# Mutating an antibody Fv against a MerR family regulator

The target is a MerR family transcriptional regulator from Clostridiaceae: MKNLYSIGEVSKIKKVTVKALRYYHKVGILIPKYIDDNTGYRYYSIDQFIHIDVIKGCRALGTSIAELQGIFKDCETEKLLKFLHIKKITS

The starting Fv, with heavy (HC) and light (LC) chains each numbered sequentially: VH: QVQLVQSGAELKKPGASVKLSCKASGYTSDTDIFSWVKQATGQGLEWIGEIILAVGLAYYNEKFKGRATLTADKSTSTAYMELRSLRSEDSAVYFCARGVPDDDDEIWGTGTTVTVSS VL: DIQMTQSPSSLSASVGDRVTITCKASDHINKELAWYQQKPGQAPRLLISGASTLLTGVPSRFSGSGTGKDYTLTISSLQPEDFATYYCQQEFTTEHTFGGGTKVEIK

In silico complex, binder last:
Amino acid sequence: MKNLYSIGEVSKIKKVTVKALRYYHKVGILIPKYIDDNTGYRYYSIDQFIHIDVIKGCRALGTSIAELQGIFKDCETEKLLKFLHIKKITS
Amino acid sequence: QVQLVQSGAELKKPGASVKLSCKASGYTSDTDIFSWVKQATGQGLEWIGEIILAVGLAYYNEKFKGRATLTADKSTSTAYMELRSLRSEDSAVYFCARGVPDDDDEIWGTGTTVTVSS
Amino acid sequence: DIQMTQSPSSLSASVGDRVTITCKASDHINKELAWYQQKPGQAPRLLISGASTLLTGVPSRFSGSGTGKDYTLTISSLQPEDFATYYCQQEFTTEHTFGGGTKVEIK
């Protein structure tokens, strides 16, 4: 089974604020892998760490939130990495 | 740096509507989040809602959901709050606040006074 | 939504006193709690985010702690400029709820 990381742990590891992670959830560009039914706590899997890297990279290159909403509907790691590569070239 | 300019004081009769504005000037971001907070004279703070500027997505305190509408204009970095069917308990100072998801800092406006009297 | 119960509603204290204010959430909020200070005629000022993270420019005599449902703001040595009303706010759910406030008055 994949390890799950709390929103606070992800925040420390990826150097992204808890507020930013909640924002990504609200706008649909990063949905926690698991939300505890009893507490409502958000948990992320290790494969989602690359999604965070893509978000940070794309935002640094001027990608809009609307663009990110489109690409993250698929949630395929290879597709996300290819998108970031294309964005870097065209910026 | 960033400053919030709120619209001027409003005097309204019961049953009317009011639309308040909150314009961010100076350095702004497409990820701005605007919040609205009510404070009646001598009372505590009451969260009304927030709007995410980039996408126009709003969230509300359930108490206000039927009467309050939050909107935003990305081109002017301006958030709006409309409050309908005003009554005397709506008399208050209405603050807006602006934050971004990237940090914890917040900028607050000085508030807009709304007075509802017959 | 989550209710925030703040206590006490008011307190009287002297300069140099240690002041403790508590907030209890009606459900778990995973440390997603802010503390605000408000002086009369002014907008609120954010002091602490994430239950314990002090904002830049906030004096170190302010501290926050807590987990689950129970949270505390502490002022280790009250100063003249600290006489104000303090509010907690949970940011865990989409409906961000304030506590009722604690007025700290000079004794």
């Amino acid at each position: 089974m994949k390890n799950l990381y709390s929103i606070g742990e992800v925040s420390k590891i990826k150097k992204v604020t808890v507020k930013a992670l909640r924002y990504y959830h609200k706008v649909g560009i990063l949905i926690p892998k698991y939300i505890d039914d009893n507490t409502g706590y958000r948990y992320y899997s290790i494969d989602q760490f690359i999604h965070i890297d893509v978000i940070k990279g794309c935002r640094a290159l001027g990608t809009s939130i609307a663009e990110l909403q489109g690409i993250f509907k698929d949630c395929e790691t290879e597709k996300l990495l290819k998108f970031l590569h294309i964005k870097k070239i065209t910026s | 740096q960033v400053q919030l300019v709120q619209s001027g004081a409003e005097l309204k009769k019961p049953g009317a509507s009011v639309k308040l504005s909150c314009k961010a000037s100076g350095y702004t971001s497409d990820t701005d989040i605007f919040s609205w907070v009510k404070q009646a004279t001598g009372q505590g703070l009451e969260w009304i809602g927030e709007i995410i500027l980039a996408v126009g997505l709003a969230y509300y305190n359930e108490k206000f959901k039927g009467r309050a509408t939050l909107t935003a204009d990305k081109s002017t970095s301006t958030a709006y709050m409309e409050l309908r069917s005003l009554r005397s308990e709506d008399s208050a100072v209405y603050f807006c606040a602006r934050g971004v998801p990237d940090d914890d800092d917040e900028i607050w406006g000085t508030g807009t006074t709304v007075t509802v009297s017959s | 939504d989550i209710q925030m119960t703040q206590s006490p509603s008011s307190l009287s204290a002297s300069v140099g006193d240690r002041v403790t204010i508590t907030c209890k959430a009606s459900d778990h909020i995973n440390k997603e709690l802010a503390w605000y200070q408000q002086k009369p005629g002014q907008a609120p000022r954010l002091l602490i985010s994430g239950a314990s993270t002090l904002l830049t420019g906030v004096p170190s005599r302010f501290s926050g702690s807590g987990t689950g449902k129970d949270y505390t703001l502490t002022i280790s040595s009250l100063q003249p400029e600290d006489f104000a009303t303090y509010y907690c706010q949970q940011e865990f759910t989409t409906e961000h709820t304030f506590g009722g406030g604690t007025k700290v008055e000079i004794k």

All structures and outcomes here come from computation, and no affinity has been measured.

## HC P101K and HC D103Y

HC Pro101 hydrogen-bonds through its backbone to the target's Thr17 and Ala20 and lies against Ala20 and Tyr23. HC Asp103 grazes the target's Thr17 and Lys19. The mutant is predicted to bind far worse, so the starting design remains the parent.

No reliable pose emerges. Adding a positive charge and removing a negative one near target Lys19 may be unfavorable.

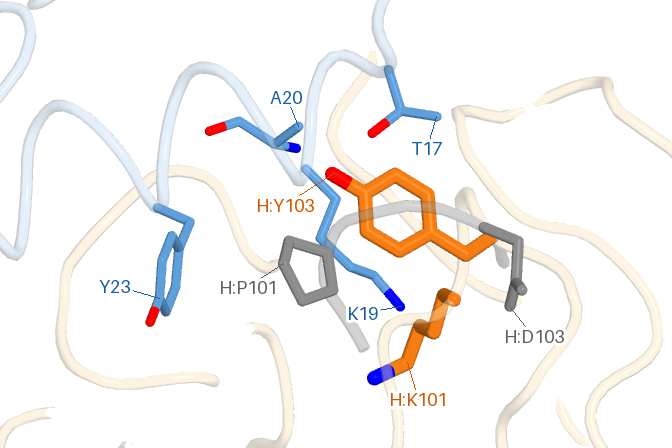
HC P101K and D103Y overlaid on the parent's pose near Thr17, Lys19, Ala20 and Tyr23, with old side chains gray, new ones orange and target residues blue. Each close-up shows one of several predicted models, with close polar atoms joined by dashes; the text follows the consensus of the predictions, so the two can differ.

## HC P101W and LC N30L

HC Pro101 is replaced along with LC Asn30, which rests on target Tyr41 and makes a backbone hydrogen bond to it. Under these mutations, predicted binding is essentially unaffected, and the parent stays.

HC Trp101 reaches the target's Tyr23, Val27 and Ile65, and LC Leu30 still meets Tyr41, but both positions lose their hydrogen bonds. New hydrophobic contact may roughly offset that loss.

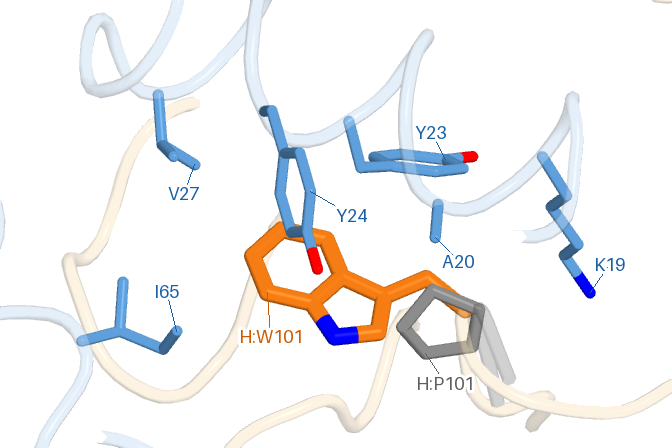
HC P101W with target Ala20, Tyr23, Val27 and Ile65.

## LC H28Y and LC F92Y

LC His28 leans on target Tyr41. LC Phe92 covers the target's Gly40 and Tyr41, and its backbone hydrogen-bonds to Arg22. This mutant's computed binding is weaker than the parent's, and it is dropped.

Its placement is uncertain, so contacts cannot explain why such modest changes hurt.

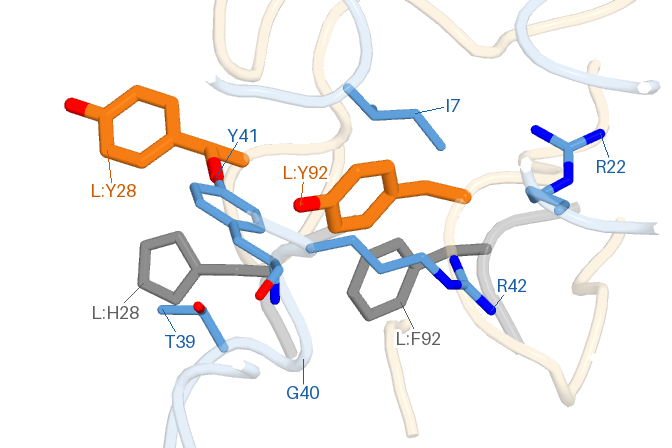
LC F92Y and H28Y with target Arg22, Gly40 and Tyr41.

## HC I52V and LC E32K

HC Ile52 sits against the target's Tyr23, Lys26 and Val27. LC Glu32 touches target Val18 and forms a salt bridge with Arg22. The predicted verdict is a severely impaired binder, and the parent stands.

There is no dependable pose. Lysine would probably repel target Arg22, while valine offers less surface for packing.

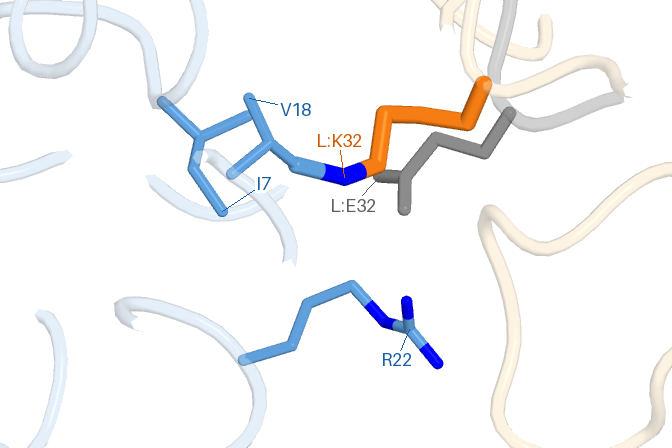
LC E32K with target Ile7, Val18 and Arg22.

## HC I52F and HC V55F

HC Ile52 contacts the target's Tyr23, Lys26 and Val27, whereas HC Val55 only brushes Val27 and Gln69. The mutant is predicted to bind better and becomes the parent.

HC Phe52 keeps the same partners, and HC Phe55 spreads across the target's Val27, Ile65, Ala66 and Gln69. HC Asp30 also gains contact with Ile65. The larger rings probably bury more of this mostly nonpolar helical surface, though their separate contributions are unknown.

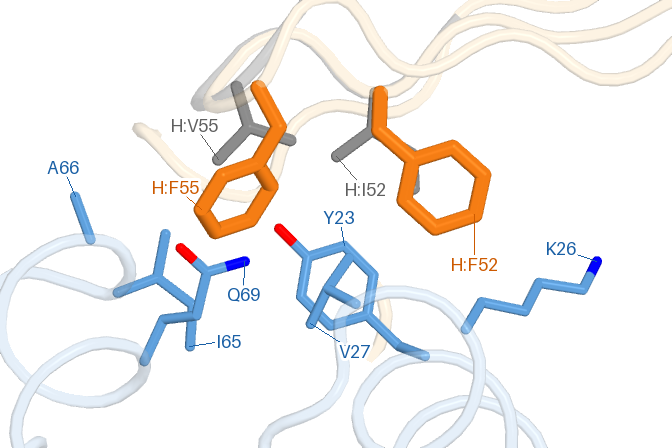
HC I52F and V55F with target Tyr23, Lys26, Val27, Ile65, Ala66 and Gln69.

## HC Y59H and HC P101I

HC Tyr59 lies along target Lys26 and hydrogen-bonds to its backbone. HC Pro101 engages the target's Thr17, Ala20 and Tyr23. With these mutations, modelled binding improves, and both are carried forward.

HC His59 hardly reaches Lys26. HC Ile101 loses the hydrogen bond to Ala20 but keeps that to Thr17 and extends its packing to the target's Tyr24 and Arg59. The salt bridge to Arg59 passes from HC Asp30 to HC Asp102. Broader packing plausibly helps, although neither mutation is tested alone.

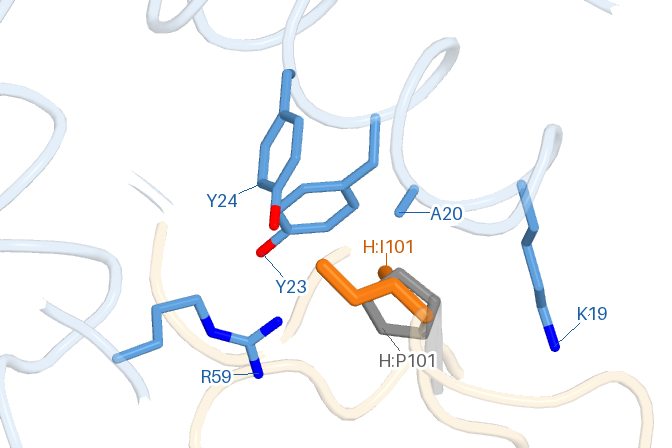
HC P101I with target Ala20, Tyr23, Tyr24 and Arg59.

## HC L53R and HC I101P

HC Leu53 has no lasting target contact, while HC Ile101 nestles among the target's Ala20, Tyr23, Tyr24 and Arg59. Predicted binding is weaker than the parent's, so neither mutation is kept.

HC Arg53 finds no steady partner either. Proline gives up target Tyr24 and Arg59, and HC Val100 and HC Asp103 lose their backbone hydrogen bonds to Lys19. This suggests that isoleucine seats CDR-H3 better, though the added arginine may also cost something.

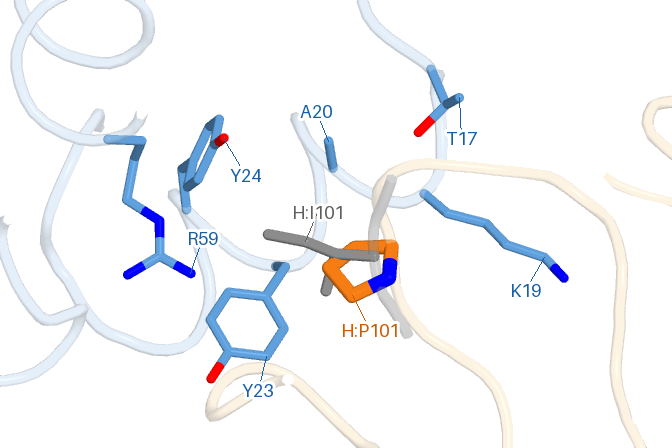
HC I101P with target Thr17, Lys19, Ala20, Tyr23, Tyr24 and Arg59.

## HC E50L and HC G99D

HC Glu50 forms a salt bridge with target Lys26, and HC Gly99 skims target Lys19. The computed verdict is a greatly impaired binder, leaving the parent in place.

HC Asp99 gains a salt bridge to Lys19, but HC Leu50 disengages from the target, HC Phe52 leaves Val27, and HC Val100 loses its bond to Lys19. A new ion pair apparently cannot repay these losses.

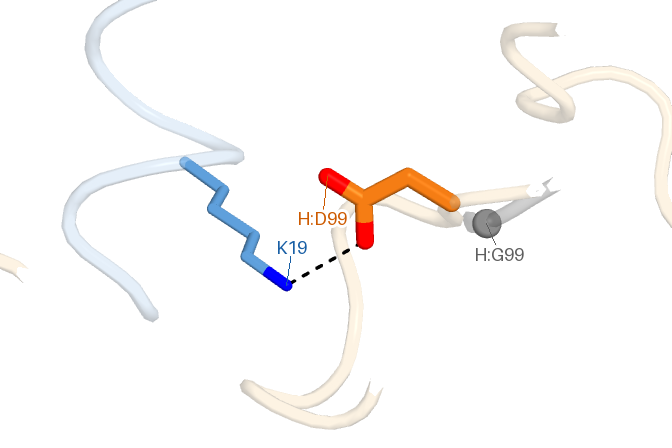
HC G99D with target Lys19.

## HC F52K and HC F55N

HC Phe52 covers the target's Tyr23, Lys26 and Val27, and HC Phe55 spans Tyr23, Val27, Ile65, Ala66 and Gln69. The mutant is expected to bind far worse and is discarded.

HC Lys52 retains only Tyr23 and brings positive charge close to target Lys26, which loses its salt bridge with HC Glu50. HC Asn55 makes no stable contact. Repulsion and lost hydrophobic packing probably combine.

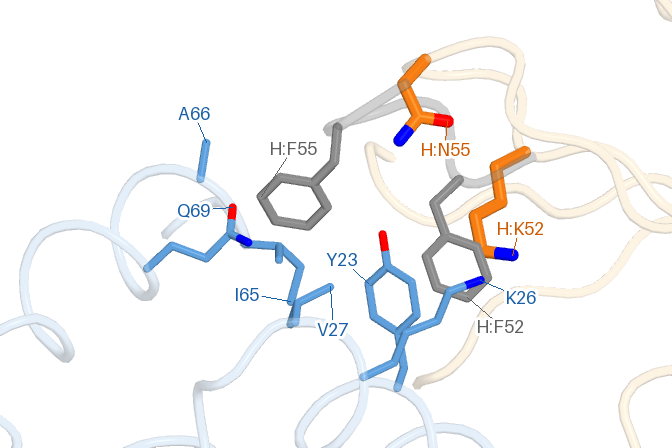
HC F52K and F55N with target Tyr23, Lys26, Val27 and Ile65.

## HC I33L and HC I101V

Both HC Ile33 and HC Ile101 press on target Tyr23, the latter also meeting Ala20, Tyr24 and Arg59. Under these mutations, predicted binding falls sharply, and the parent is retained.

No trustworthy pose is available to explain this. Both changes preserve hydrophobicity, so side-chain shape around Tyr23 may matter.

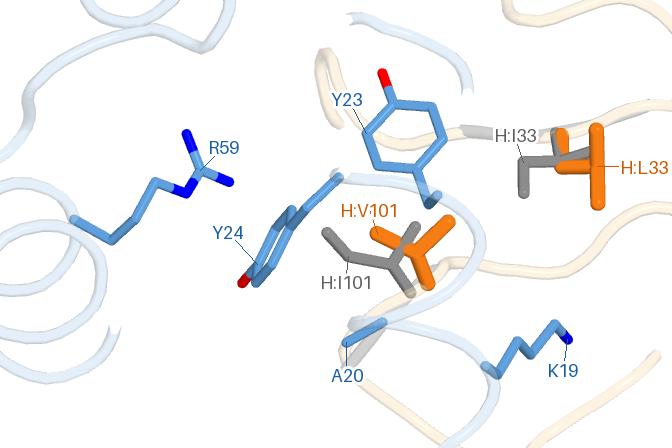
HC I101V and I33L with target Ala20, Tyr23, Tyr24 and Arg59.

## HC F55N and LC N30D

HC Phe55 occupies the patch around target Val27 and Ile65, and LC Asn30 holds target Tyr41 by packing and a backbone hydrogen bond. Modelled binding is weaker than the parent's, and the mutant is set aside.

LC Asp30 preserves both interactions, whereas HC Asn55 merely grazes the target's Val27 and Gln69. HC Phe52 also slips off Val27, and HC Ile33 off Tyr23. Losing the ring is the likelier cause.

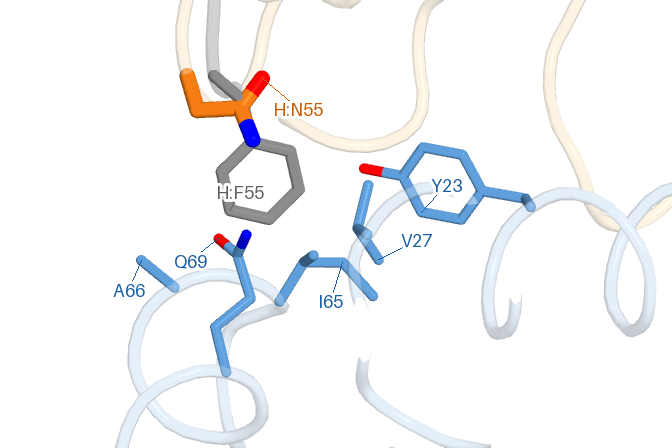
HC F55N with target Tyr23, Val27, Ile65, Ala66 and Gln69.

## HC D30G and HC V100T

HC Asp30 rests against target Ile65 and hydrogen-bonds to its backbone. HC Val100 bonds through its own backbone to target Lys19. The prediction is an impaired binder, so the parent is unchanged.

HC Thr100 keeps its bond, as expected for a main-chain interaction. HC Gly30 has no side chain and scarcely meets Ile65, which probably accounts for the decline.

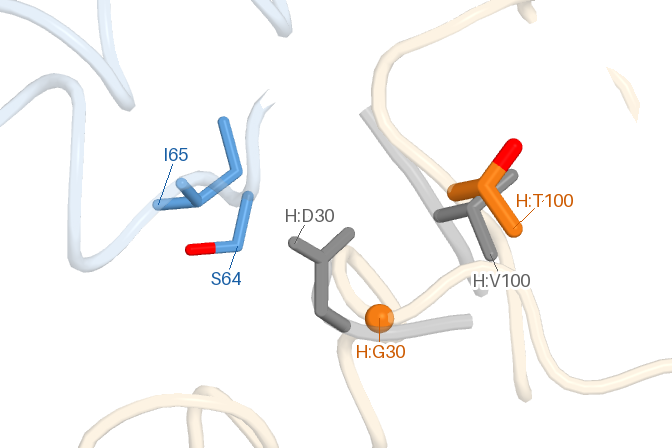
HC D30G and V100T with target Ser64 and Ile65.

## HC D30M and LC F92I

HC Asp30 holds target Ile65, while LC Phe92 lies over the target's Gly40 and Tyr41. The mutant is predicted to bind much worse and is not kept.

Its pose is unresolved. Methionine is a poor substitute for aspartate as a hydrogen-bond acceptor, and branched isoleucine may fit over glycine less well than a flat ring.

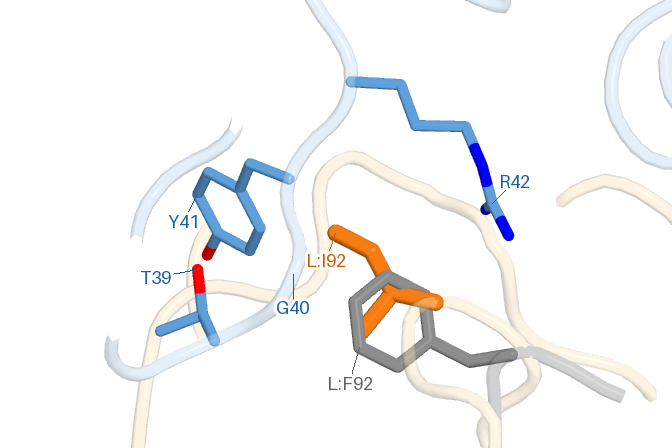
LC F92I with target Thr39, Gly40, Tyr41 and Arg42.

## HC F52L and HC A54V

HC Phe52 contacts the target's Tyr23, Lys26 and Val27, and HC Ala54 lightly touches Tyr23 and Ile65. With these mutations, computed binding is far poorer, and the parent stays.

HC Leu52 reaches only Tyr23, and HC Val54 has no consistent partner. Hydrophobicity alone seems insufficient, although valine could also be disturbing the loop.

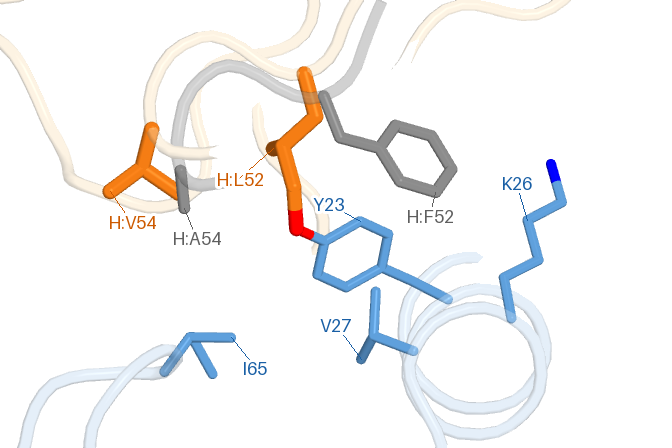
HC F52L and A54V with target Tyr23, Lys26, Val27 and Ile65.

## HC F55L and HC I101P

HC Phe55 and HC Ile101 both touch target Tyr23, the former extending toward Ile65 and the latter toward Tyr24 and Arg59. Predicted binding is far weaker than the parent's, and both mutations are dropped.

HC Leu55 keeps its other partners but loses Tyr23. Proline again gives up Tyr24 and Arg59, and the Arg59 salt bridge returns from HC Asp102 to HC Asp30. Thinner packing around Tyr23 is a likely cause.

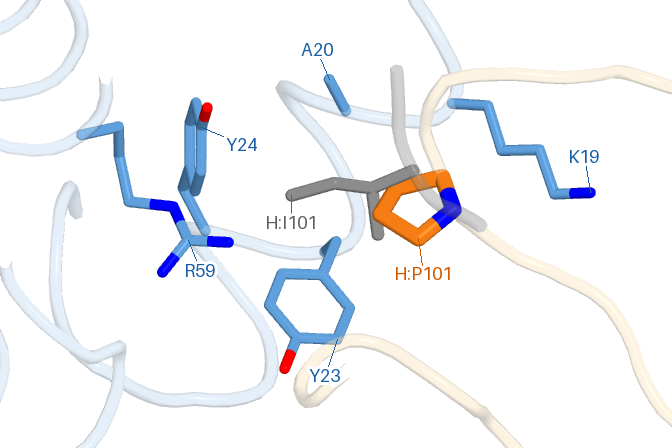
HC I101P with target Ala20, Tyr23, Tyr24 and Arg59.

## HC D30Q and HC F52K

HC Asp30 hydrogen-bonds to the backbone of target Ile65, and HC Phe52 sits against the target's Tyr23, Lys26 and Val27. The modelled verdict is a strongly impaired binder, and the parent stands.

The mutant cannot be placed with confidence. Lysine may again repel target Lys26, and the longer, neutral glutamine may miss aspartate's hydrogen bond.

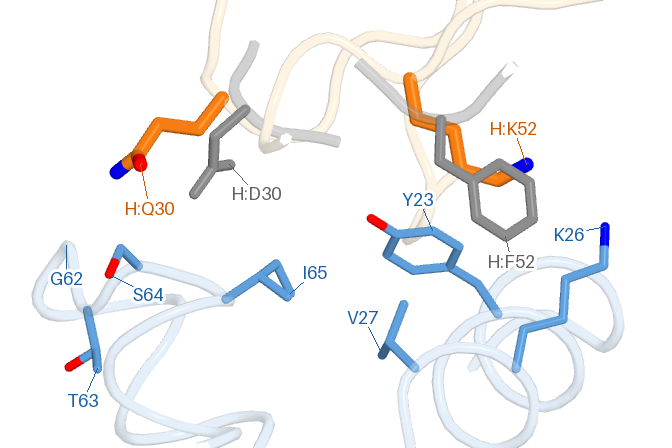
HC F52K and D30Q with target Tyr23, Lys26, Val27, Ser64 and Ile65.

## What this target wants

The best design carries HC I52F, V55F, Y59H and P101I: VH: QVQLVQSGAELKKPGASVKLSCKASGYTSDTDIFSWVKQATGQGLEWIGEIFLAFGLAHYNEKFKGRATLTADKSTSTAYMELRSLRSEDSAVYFCARGVIDDDDEIWGTGTTVTVSS VL: DIQMTQSPSSLSASVGDRVTITCKASDHINKELAWYQQKPGQAPRLLISGASTLLTGVPSRFSGSGTGKDYTLTISSLQPEDFATYYCQQEFTTEHTFGGGTKVEIK

It is predicted to bind far better than the starting Fv, with moderate confidence in the modelled interface.

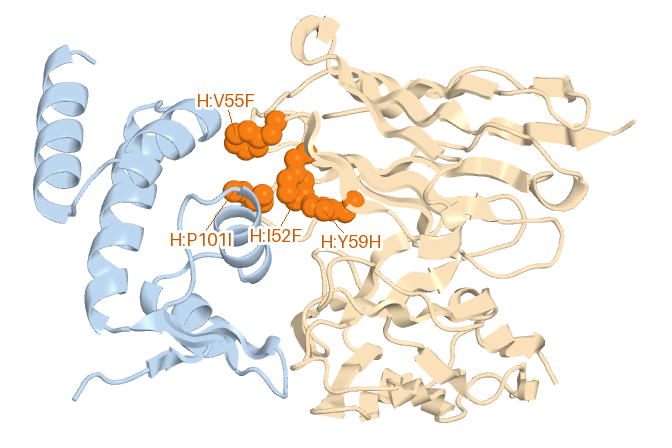
The final complex, with the target pale blue, the binder pale orange and mutated side chains as orange spheres.

The predictions favor large, well-fitted hydrophobic side chains on the helical surface around the target's Tyr23, Val27 and Ile65: phenylalanine at HC 52 and 55, and isoleucine at HC 33 and 101. The light chain covers target Gly40 and Tyr41 with LC His28, LC Asn30 and LC Phe92.

Around this packing, the models favor acidic partners for the target's basic residues: HC Glu50 for Lys26, HC Asp102 for Arg59, and LC Glu32 and LC Glu91 for Arg22. HC Asp30 bonds to the backbone of target Ile65, while the CDR-H3 backbone engages target Thr17 and Lys19.

Because every mutation comes paired with another, these preferences are inferences. The predictions argue against placing lysine near the target's basic residues, removing established acidic contacts, or replacing the CDR-H2 rings with smaller or polar side chains.